Antibody variants against an ADF-H domain-containing protein

The target is an ADF-H domain-containing protein from Zingiberales: MAFLRSSSNASSGMGVAEDCRDIFLELQRKKTHRYVIFKIDEKQKQVIVEKTGGATESYDDFLASLPENDCRYAVYDFDFVTEENCQKSKIFFIAWSPSISRIRAKMLYATSKDRFRREMDGVHYEIQATDPSEVDLEILRDRAH

The starting antibody Fv, numbered sequentially along each chain: VH: QVQLQESGPGLVKPSETLSLTCTVSGFVGKNSSWHWVRQAPGKGLEWLGVIDYDEETNYNTPFTSRLTISVDTSKNQFSLKLSSVTAADTAVYYCARTYIMTLAHWGQGTLVTVSS VL: EIVLTQSPDFQSVTPKEKVTITCRASQSVKKILHWYQQKPDQSPKLLIKHATKLHSGIPSRFSGSGSGTDFTLTINSLEAEDAATYYCQQMEKYPFTFGQGTKLEIK

Predicted starting complex, target first:
Amino acid sequence: MAFLRSSSNASSGMGVAEDCRDIFLELQRKKTHRYVIFKIDEKQKQVIVEKTGGATESYDDFLASLPENDCRYAVYDFDFVTEENCQKSKIFFIAWSPSISRIRAKMLYATSKDRFRREMDGVHYEIQATDPSEVDLEILRDRAH
Amino acid sequence: QVQLQESGPGLVKPSETLSLTCTVSGFVGKNSSWHWVRQAPGKGLEWLGVIDYDEETNYNTPFTSRLTISVDTSKNQFSLKLSSVTAADTAVYYCARTYIMTLAHWGQGTLVTVSS
Amino acid sequence: EIVLTQSPDFQSVTPKEKVTITCRASQSVKKILHWYQQKPDQSPKLLIKHATKLHSGIPSRFSGSGSGTDFTLTINSLEAEDAATYYCQQMEKYPFTFGQGTKLEIK
């Protein structure tokens, strides 16, 4: 059993801190957060909440919360009005992996993503981004329509 | 509002160490990175290096043996030390802050003259 | 190291004219190329971020285009206050680099 776990595991073995699920549910159901930023805590071997942001923050405030030289996961609750004047919400999962990040960080986040995504039930779209132009607000808007 | 201010001696003798401090007011989030950029009189902008709050640095290639960038988070200050200076190191020195992979926030700059 | 080459180095222009400045990168920087304006004795000021996005507070006569290796800054109706030196900069790959600058003067 231990051999099968260590030799055939397709993930990094990173866990998910319980407040990640709780904070995601607050974003999804209570609309208390516009976005959440998550980071891997290697000492605890789990994904943790780094920051939350509310509706009063701009999209640029969200982008400014992503480091230029390190990886993160984020969820963003995109609100819009359809052509039929219906208010809608779409939740984006963003895998942030800048080009100048350390190779170890890029690998760790890539191999941890599927496990973490399983805890984020109700995400509508996923974006893989290496720079802000790949996750610009217009990209979210185009995907949501 | 983030404001950056360079300070330090305006005159440094050849072969000595140029030492500057950038003081930050209006503190921002912990994922900020801090840059030093210089401009020799009548010349273009030259990126020197960067430090983040984890004290990880990256230096422009010509400066790797002479340049040290450091941070004192308790004082909201970033420092530059450039050793073994020559007249070619005479420049206006700017500190700047990363904002969404750009340098949107700059100090006023301080002229450092390397002269006997 | 990624070298950014601007063209022209210097241009004397008449007010109200359209001005185009180019920046060529020695290898792809995707869209992580920025434009700055610097007036004499002042710090650089961010104009265009990520190749095409106008920075907050910058007049709409400024625009940027390009991706990869070829980039353009455009001033659509030059004003006297636009006399300055303009720099492109990449932040895709260490070391970060600036173009050599383009000086605009008003006739």

All structures and outcomes here come from computation, and none is measured experimentally.

1. Problem: Does heavy Met101Ser compromise recognition of the target? Solution: No, predicted recognition is essentially unaffected. In CDR-H3, methionine rests against target Glu68, Trp96, Pro98, Asp131 and Pro132, while serine reaches only Pro132. Light Lys53 also loses its salt bridge to target Asp136. Gains elsewhere may compensate: heavy Asn31 hydrogen-bonds to target Arg72, and light His50 meets target Ser133. The start remains the parent sequence, the best so far and the basis of the next variant.

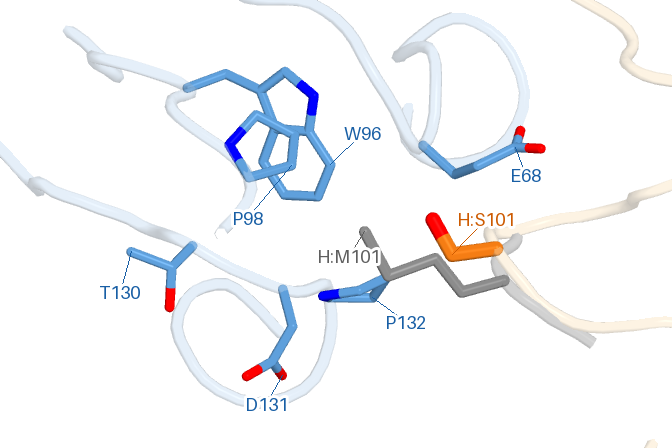
Heavy Met101Ser, with the old side chain in gray, the new in orange, and target residues including Glu68, Trp96 and Pro132 in blue. In every panel, a dashed line is a polar contact in that particular model; the text follows the consensus of the predictions, so the two can differ.

2. Problem: Would you be so kind as to tell me whether the heavy Ile100Tyr variant binds more tightly or more loosely than the parent sequence? Solution: Far more loosely, the prediction says. This CDR-H3 isoleucine nestles against target Asp60, Leu63, Ala64 and Pro132, a helical, largely nonpolar patch. With tyrosine, the complex cannot be modelled reliably, perhaps because the ring fits poorly. Isoleucine stays.

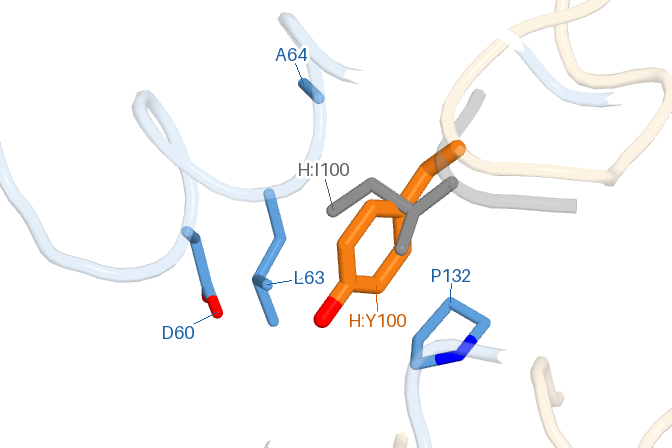
Heavy Ile100Tyr beside target Asp60, Leu63, Ala64 and Pro132.

3. Problem: Is heavy Ile100Arg tolerated without loss of affinity? Solution: No, predicted affinity falls sharply. No dependable binding arrangement emerges, so the cause is uncertain, but a long, charged side chain plausibly cannot reproduce isoleucine's fit against target Leu63 and Ala64. The variant is set aside.

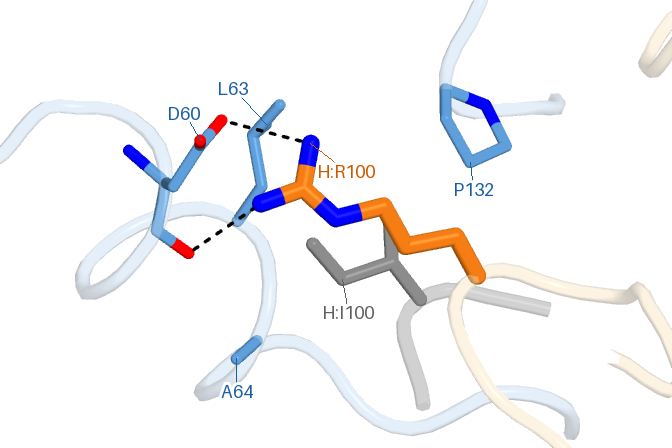
Heavy Ile100Arg beside target Asp60, Leu63, Ala64 and Pro132.

4. Problem: Does light His50Trp compromise recognition of the target? Solution: No, computed recognition hardly changes. Either CDR-L2 ring lies against target Pro132, and the larger one finds no further partner, suggesting that extra aromatic surface adds little. The parent sequence keeps histidine.

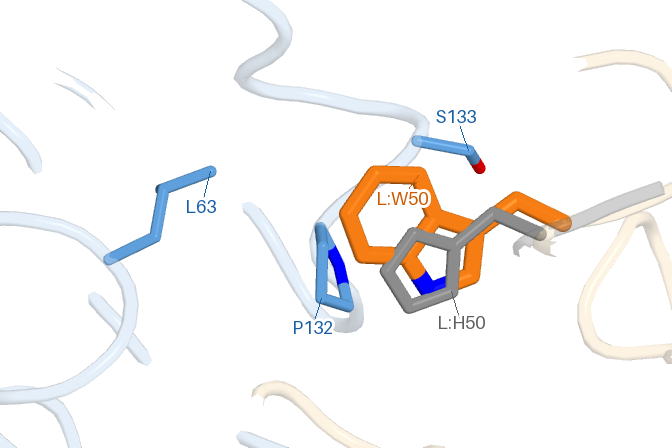
Light His50Trp near target Leu63, Pro132 and Ser133.

5. Problem: Does the heavy Ile100Thr variant bind more tightly or more loosely than the parent sequence? Solution: Much more loosely in the prediction, unfortunately. Where isoleucine sits against the helical patch, threonine yields no trustworthy placement. It is branched like isoleucine but smaller and polar, so excess bulk alone seems unable to explain this position's sensitivity. Isoleucine remains.

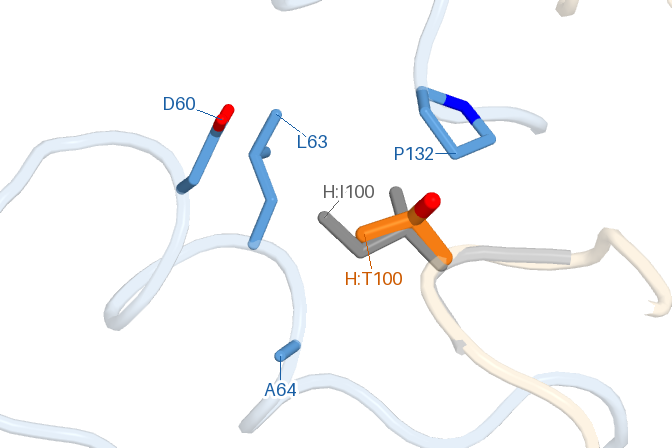
Heavy Ile100Thr beside target Asp60, Leu63, Ala64 and Pro132.

6. Problem: Is light Lys30Ala tolerated without loss of affinity? Solution: No, affinity is predicted to drop. The CDR-L1 lysine hydrogen-bonds to target Ser99 and Thr130 and forms a salt bridge with Asp131, which alanine merely grazes. Losing both reach and positive charge probably explains the cost, and lysine is retained.

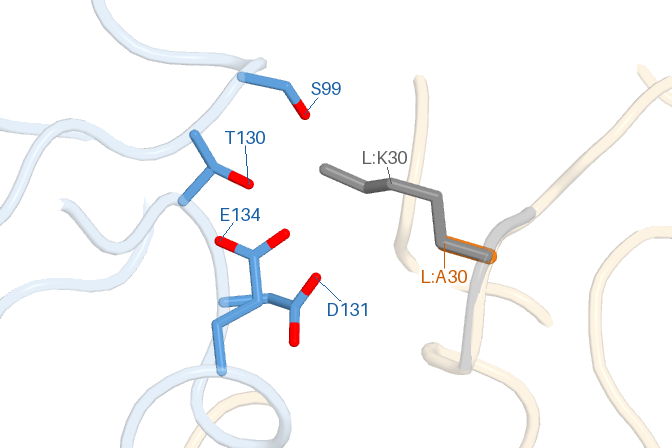
Light Lys30Ala with target Ser99, Thr130, Asp131 and Glu134.

7. Problem: Does light Tyr94Leu compromise recognition of the target? Solution: Yes, modelled recognition is compromised. The CDR-L3 tyrosine leans on the target's own Ile100, whereas leucine scarcely reaches it. A broad ring may cover this nonpolar side chain better. Tyrosine stays.

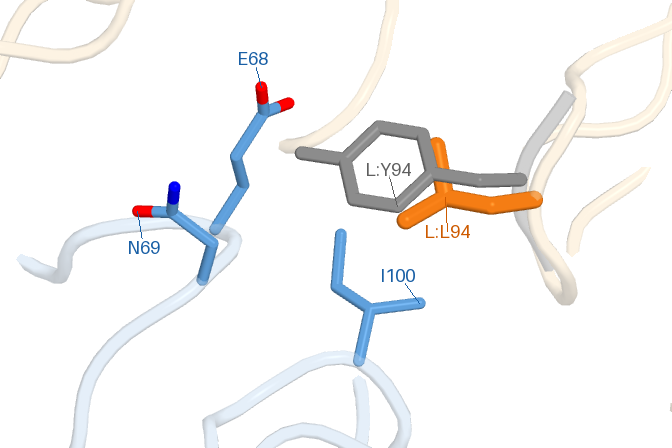
Light Tyr94Leu near target Glu68, Asn69 and Ile100.

8. Problem: Would you tell me whether the light Tyr94Ile variant binds more tightly or more loosely than the parent sequence? Solution: It is predicted to bind far more loosely, and is dropped. Isoleucine preserves contact with target Ile100, while light Lys30 trades its hydrogen bond to target Ser99 for a salt bridge to target Glu134. These contacts do not readily explain so large a loss, but nonpolar contact alone appears insufficient to replace tyrosine.

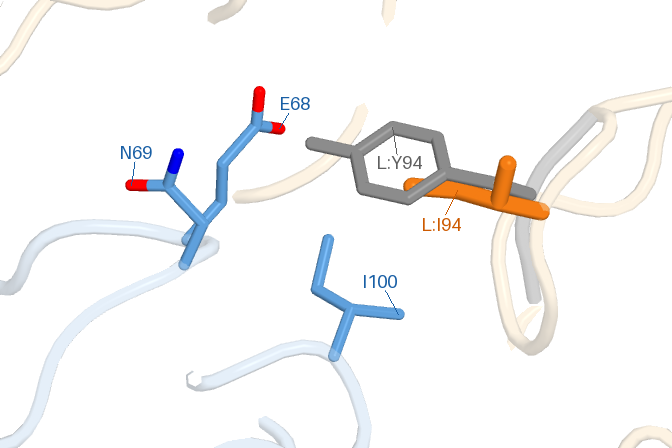
Light Tyr94Ile near target Glu68, Asn69 and Ile100.

9. Problem: Is light Ile32Asn tolerated without loss of affinity? Solution: Yes, and predicted affinity even improves. In CDR-L1, isoleucine presses a nonpolar surface against charged target Asp131. Asparagine keeps the contact and adds a hydrogen bond, a likely better match for a carboxylate. The gain comes even though heavy Met101 loses touch with target Pro98 and Asp131. This variant becomes the parent sequence.

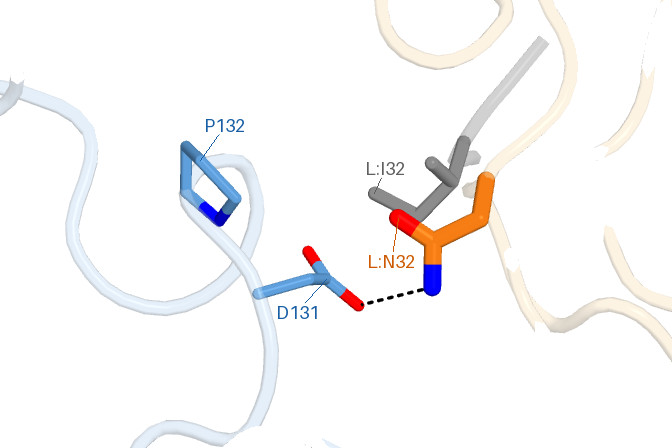
Light Ile32Asn beside target Asp131 and Pro132.

10. Problem: Does heavy Asp52Met compromise recognition of the target? Solution: No, recognition is predicted to improve. The CDR-H2 aspartate hydrogen-bonds to target Asn69. Methionine instead lies against that residue, and heavy Asp54 takes over the hydrogen bonding. Added packing, and perhaps less negative charge near an acidic target loop, may account for the benefit. The substitution is carried forward.

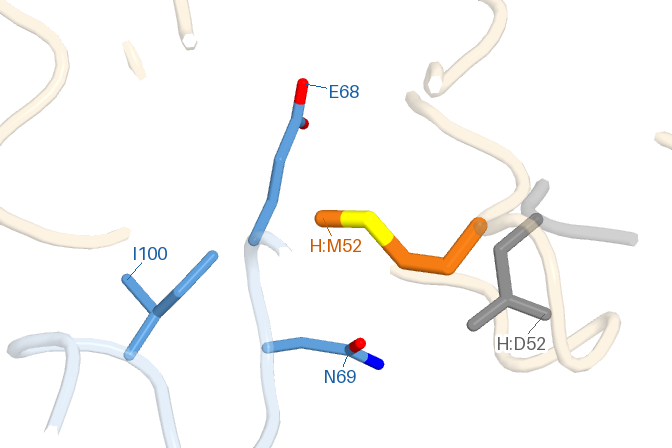
Heavy Asp52Met with target Glu68, Asn69 and Ile100.

11. Problem: Does the heavy Asp54Met variant bind more tightly or more loosely than the parent sequence? Solution: Neither; it is expected to bind about as well. The hydrogen bond from this CDR-H2 position to target Asn69 disappears, and methionine finds no lasting partner, so that bond seems dispensable. The parent sequence is unchanged.

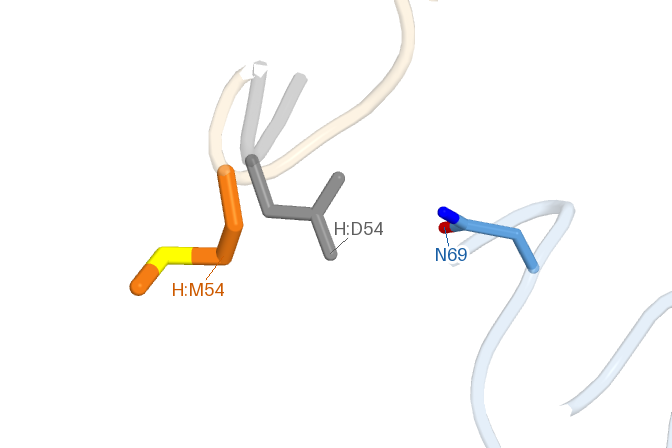
Heavy Asp54Met near target Asn69.

12. Problem: Are heavy Ile100Arg and light Glu92Gly together tolerated without loss of affinity? Solution: No, computed affinity falls steeply. Arginine forms a salt bridge with target Asp60 and still meets Leu63 and Pro132, but both it and heavy Tyr99 are now out of contact with target Ala64. In CDR-L3, glycine removes a negative charge near target Asp131 but gives up a hydrogen bond to Ser99, only brushing that residue and target Ile100. Arginine alone is very costly in variant 3, making it the likely cause, though glycine's share is unknown. Neither is kept.

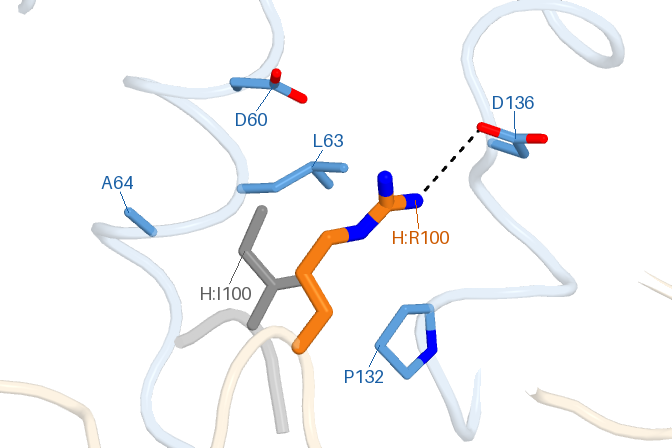
Heavy Ile100Arg with target Asp60, Leu63, Ala64, Pro132 and Asp136.

13. Problem: Do heavy Asn31Tyr and heavy Trp34Ser together compromise recognition of the target? Solution: No, modelled recognition improves. In CDR-H1, asparagine hydrogen-bonds to the backbone of target Ser65 and touches Leu66 and Pro67. Tyrosine lies along that same stretch and hydrogen-bonds to target Glu50 and Arg72, while heavy Tyr53 gains a hydrogen bond to target Asp70. Heavy position 34 has no persistent target contact before or after, but could influence loop shape, so the credit belongs to the pair. Both enter the parent sequence.

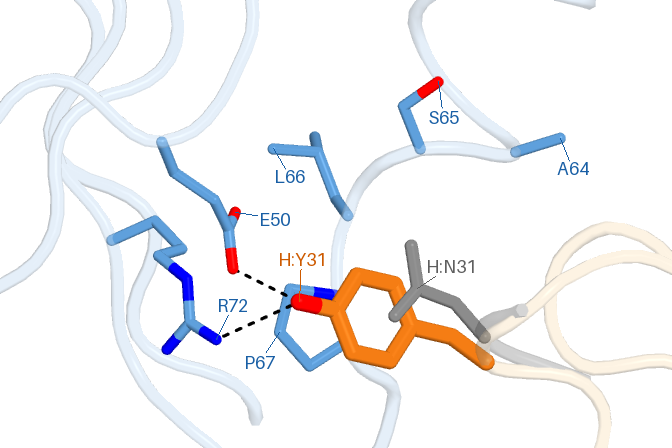
Heavy Asn31Tyr with target Glu50, Ser65, Leu66, Pro67 and Arg72.

14. Problem: Would you kindly say whether the heavy Tyr99Lys variant binds more tightly or more loosely than the parent sequence? Solution: Neither; predicted binding is about the same. The CDR-H3 tyrosine touches target Ala64, whereas lysine settles on nothing. A new hydrogen bond from the backbone of heavy Met101 to target Glu68 may offset the loss. Tyrosine is retained.

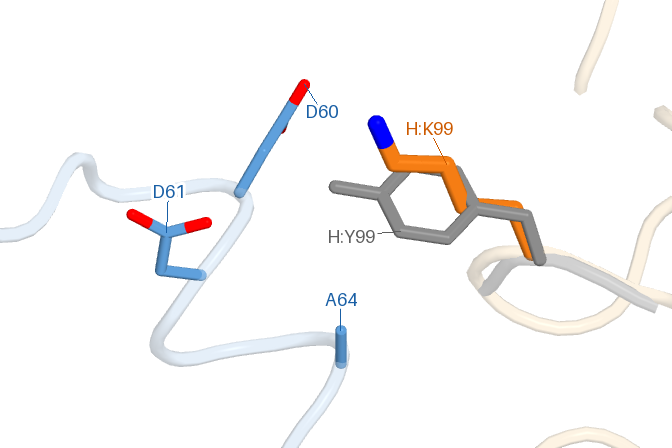
Heavy Tyr99Lys near target Asp60, Asp61 and Ala64.

15. Problem: Is heavy Ser33Glu tolerated without loss of affinity? Solution: No, some predicted affinity is lost. The CDR-H1 serine hydrogen-bonds to target Glu68, while glutamate brings its own negative charge against that residue, probably causing repulsion. Heavy Asp54 also loses its bond to target Asn69, and a new backbone hydrogen bond from heavy Met101 to target Glu68 apparently cannot compensate. Serine stays.

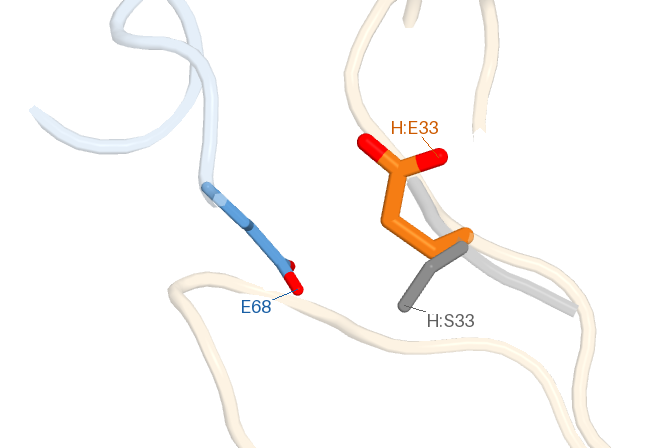
Heavy Ser33Glu beside target Glu68.

16. Problem: Does light Lys53Asn compromise recognition of the target? Solution: No, recognition is expected to stay much the same. The CDR-L2 lysine pairs with target Asp136, and asparagine makes no stable contact in its place. That salt bridge seems to contribute little, as is common when water competes for the charges. The parent sequence stands.

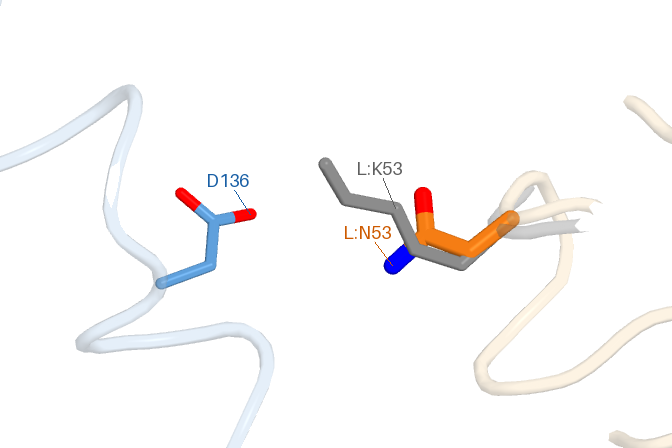
Light Lys53Asn near target Asp136.

The best design overall is variant 13, which carries light Ile32Asn with heavy Asn31Tyr, Trp34Ser and Asp52Met. It is predicted to bind far better than the start, and its interface is modelled with confidence.

Its sequence: VH: QVQLQESGPGLVKPSETLSLTCTVSGFVGKYSSSHWVRQAPGKGLEWLGVIMYDEETNYNTPFTSRLTISVDTSKNQFSLKLSSVTAADTAVYYCARTYIMTLAHWGQGTLVTVSS VL: EIVLTQSPDFQSVTPKEKVTITCRASQSVKKNLHWYQQKPDQSPKLLIKHATKLHSGIPSRFSGSGSGTDFTLTINSLEAEDAATYYCQQMEKYPFTFGQGTKLEIK

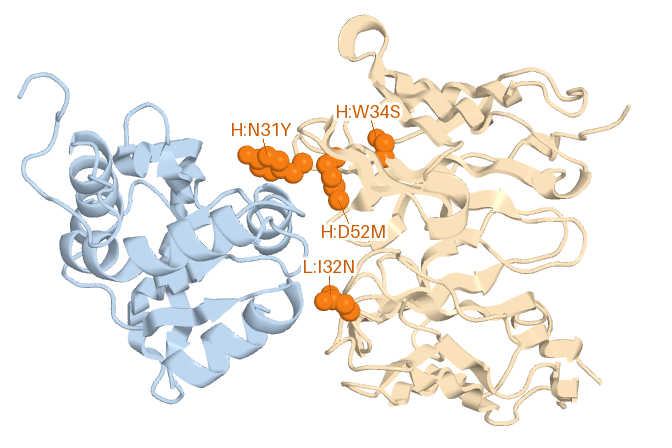
The whole final complex, with the target in pale blue, the binder in pale orange and side chains that differ from the start as orange spheres.

What, then, does this target want from a binder? The predictions favor isoleucine at heavy 100, fitted against target Leu63, Ala64 and Pro132, and tyrosine at light 94 against target Ile100. They favor hydrogen-bond donors around the target's acidic residues: light Asn32 at Asp131, light Lys30 at nearby Ser99 and Thr130, and a small heavy Ser33 at Glu68. Along target Ser65 to Asn69 they favor nonpolar heavy Met52 and aromatic heavy Tyr31, the latter assessed only alongside heavy Ser34.

Heavy positions 54, 99 and 101 and light positions 50 and 53 each accept the replacement tried with little predicted effect. The predictions argue against bulky, charged or small polar residues at heavy 100, aliphatic replacements at light 94, trimming light Lys30 to alanine, and placing a negative charge against target Glu68.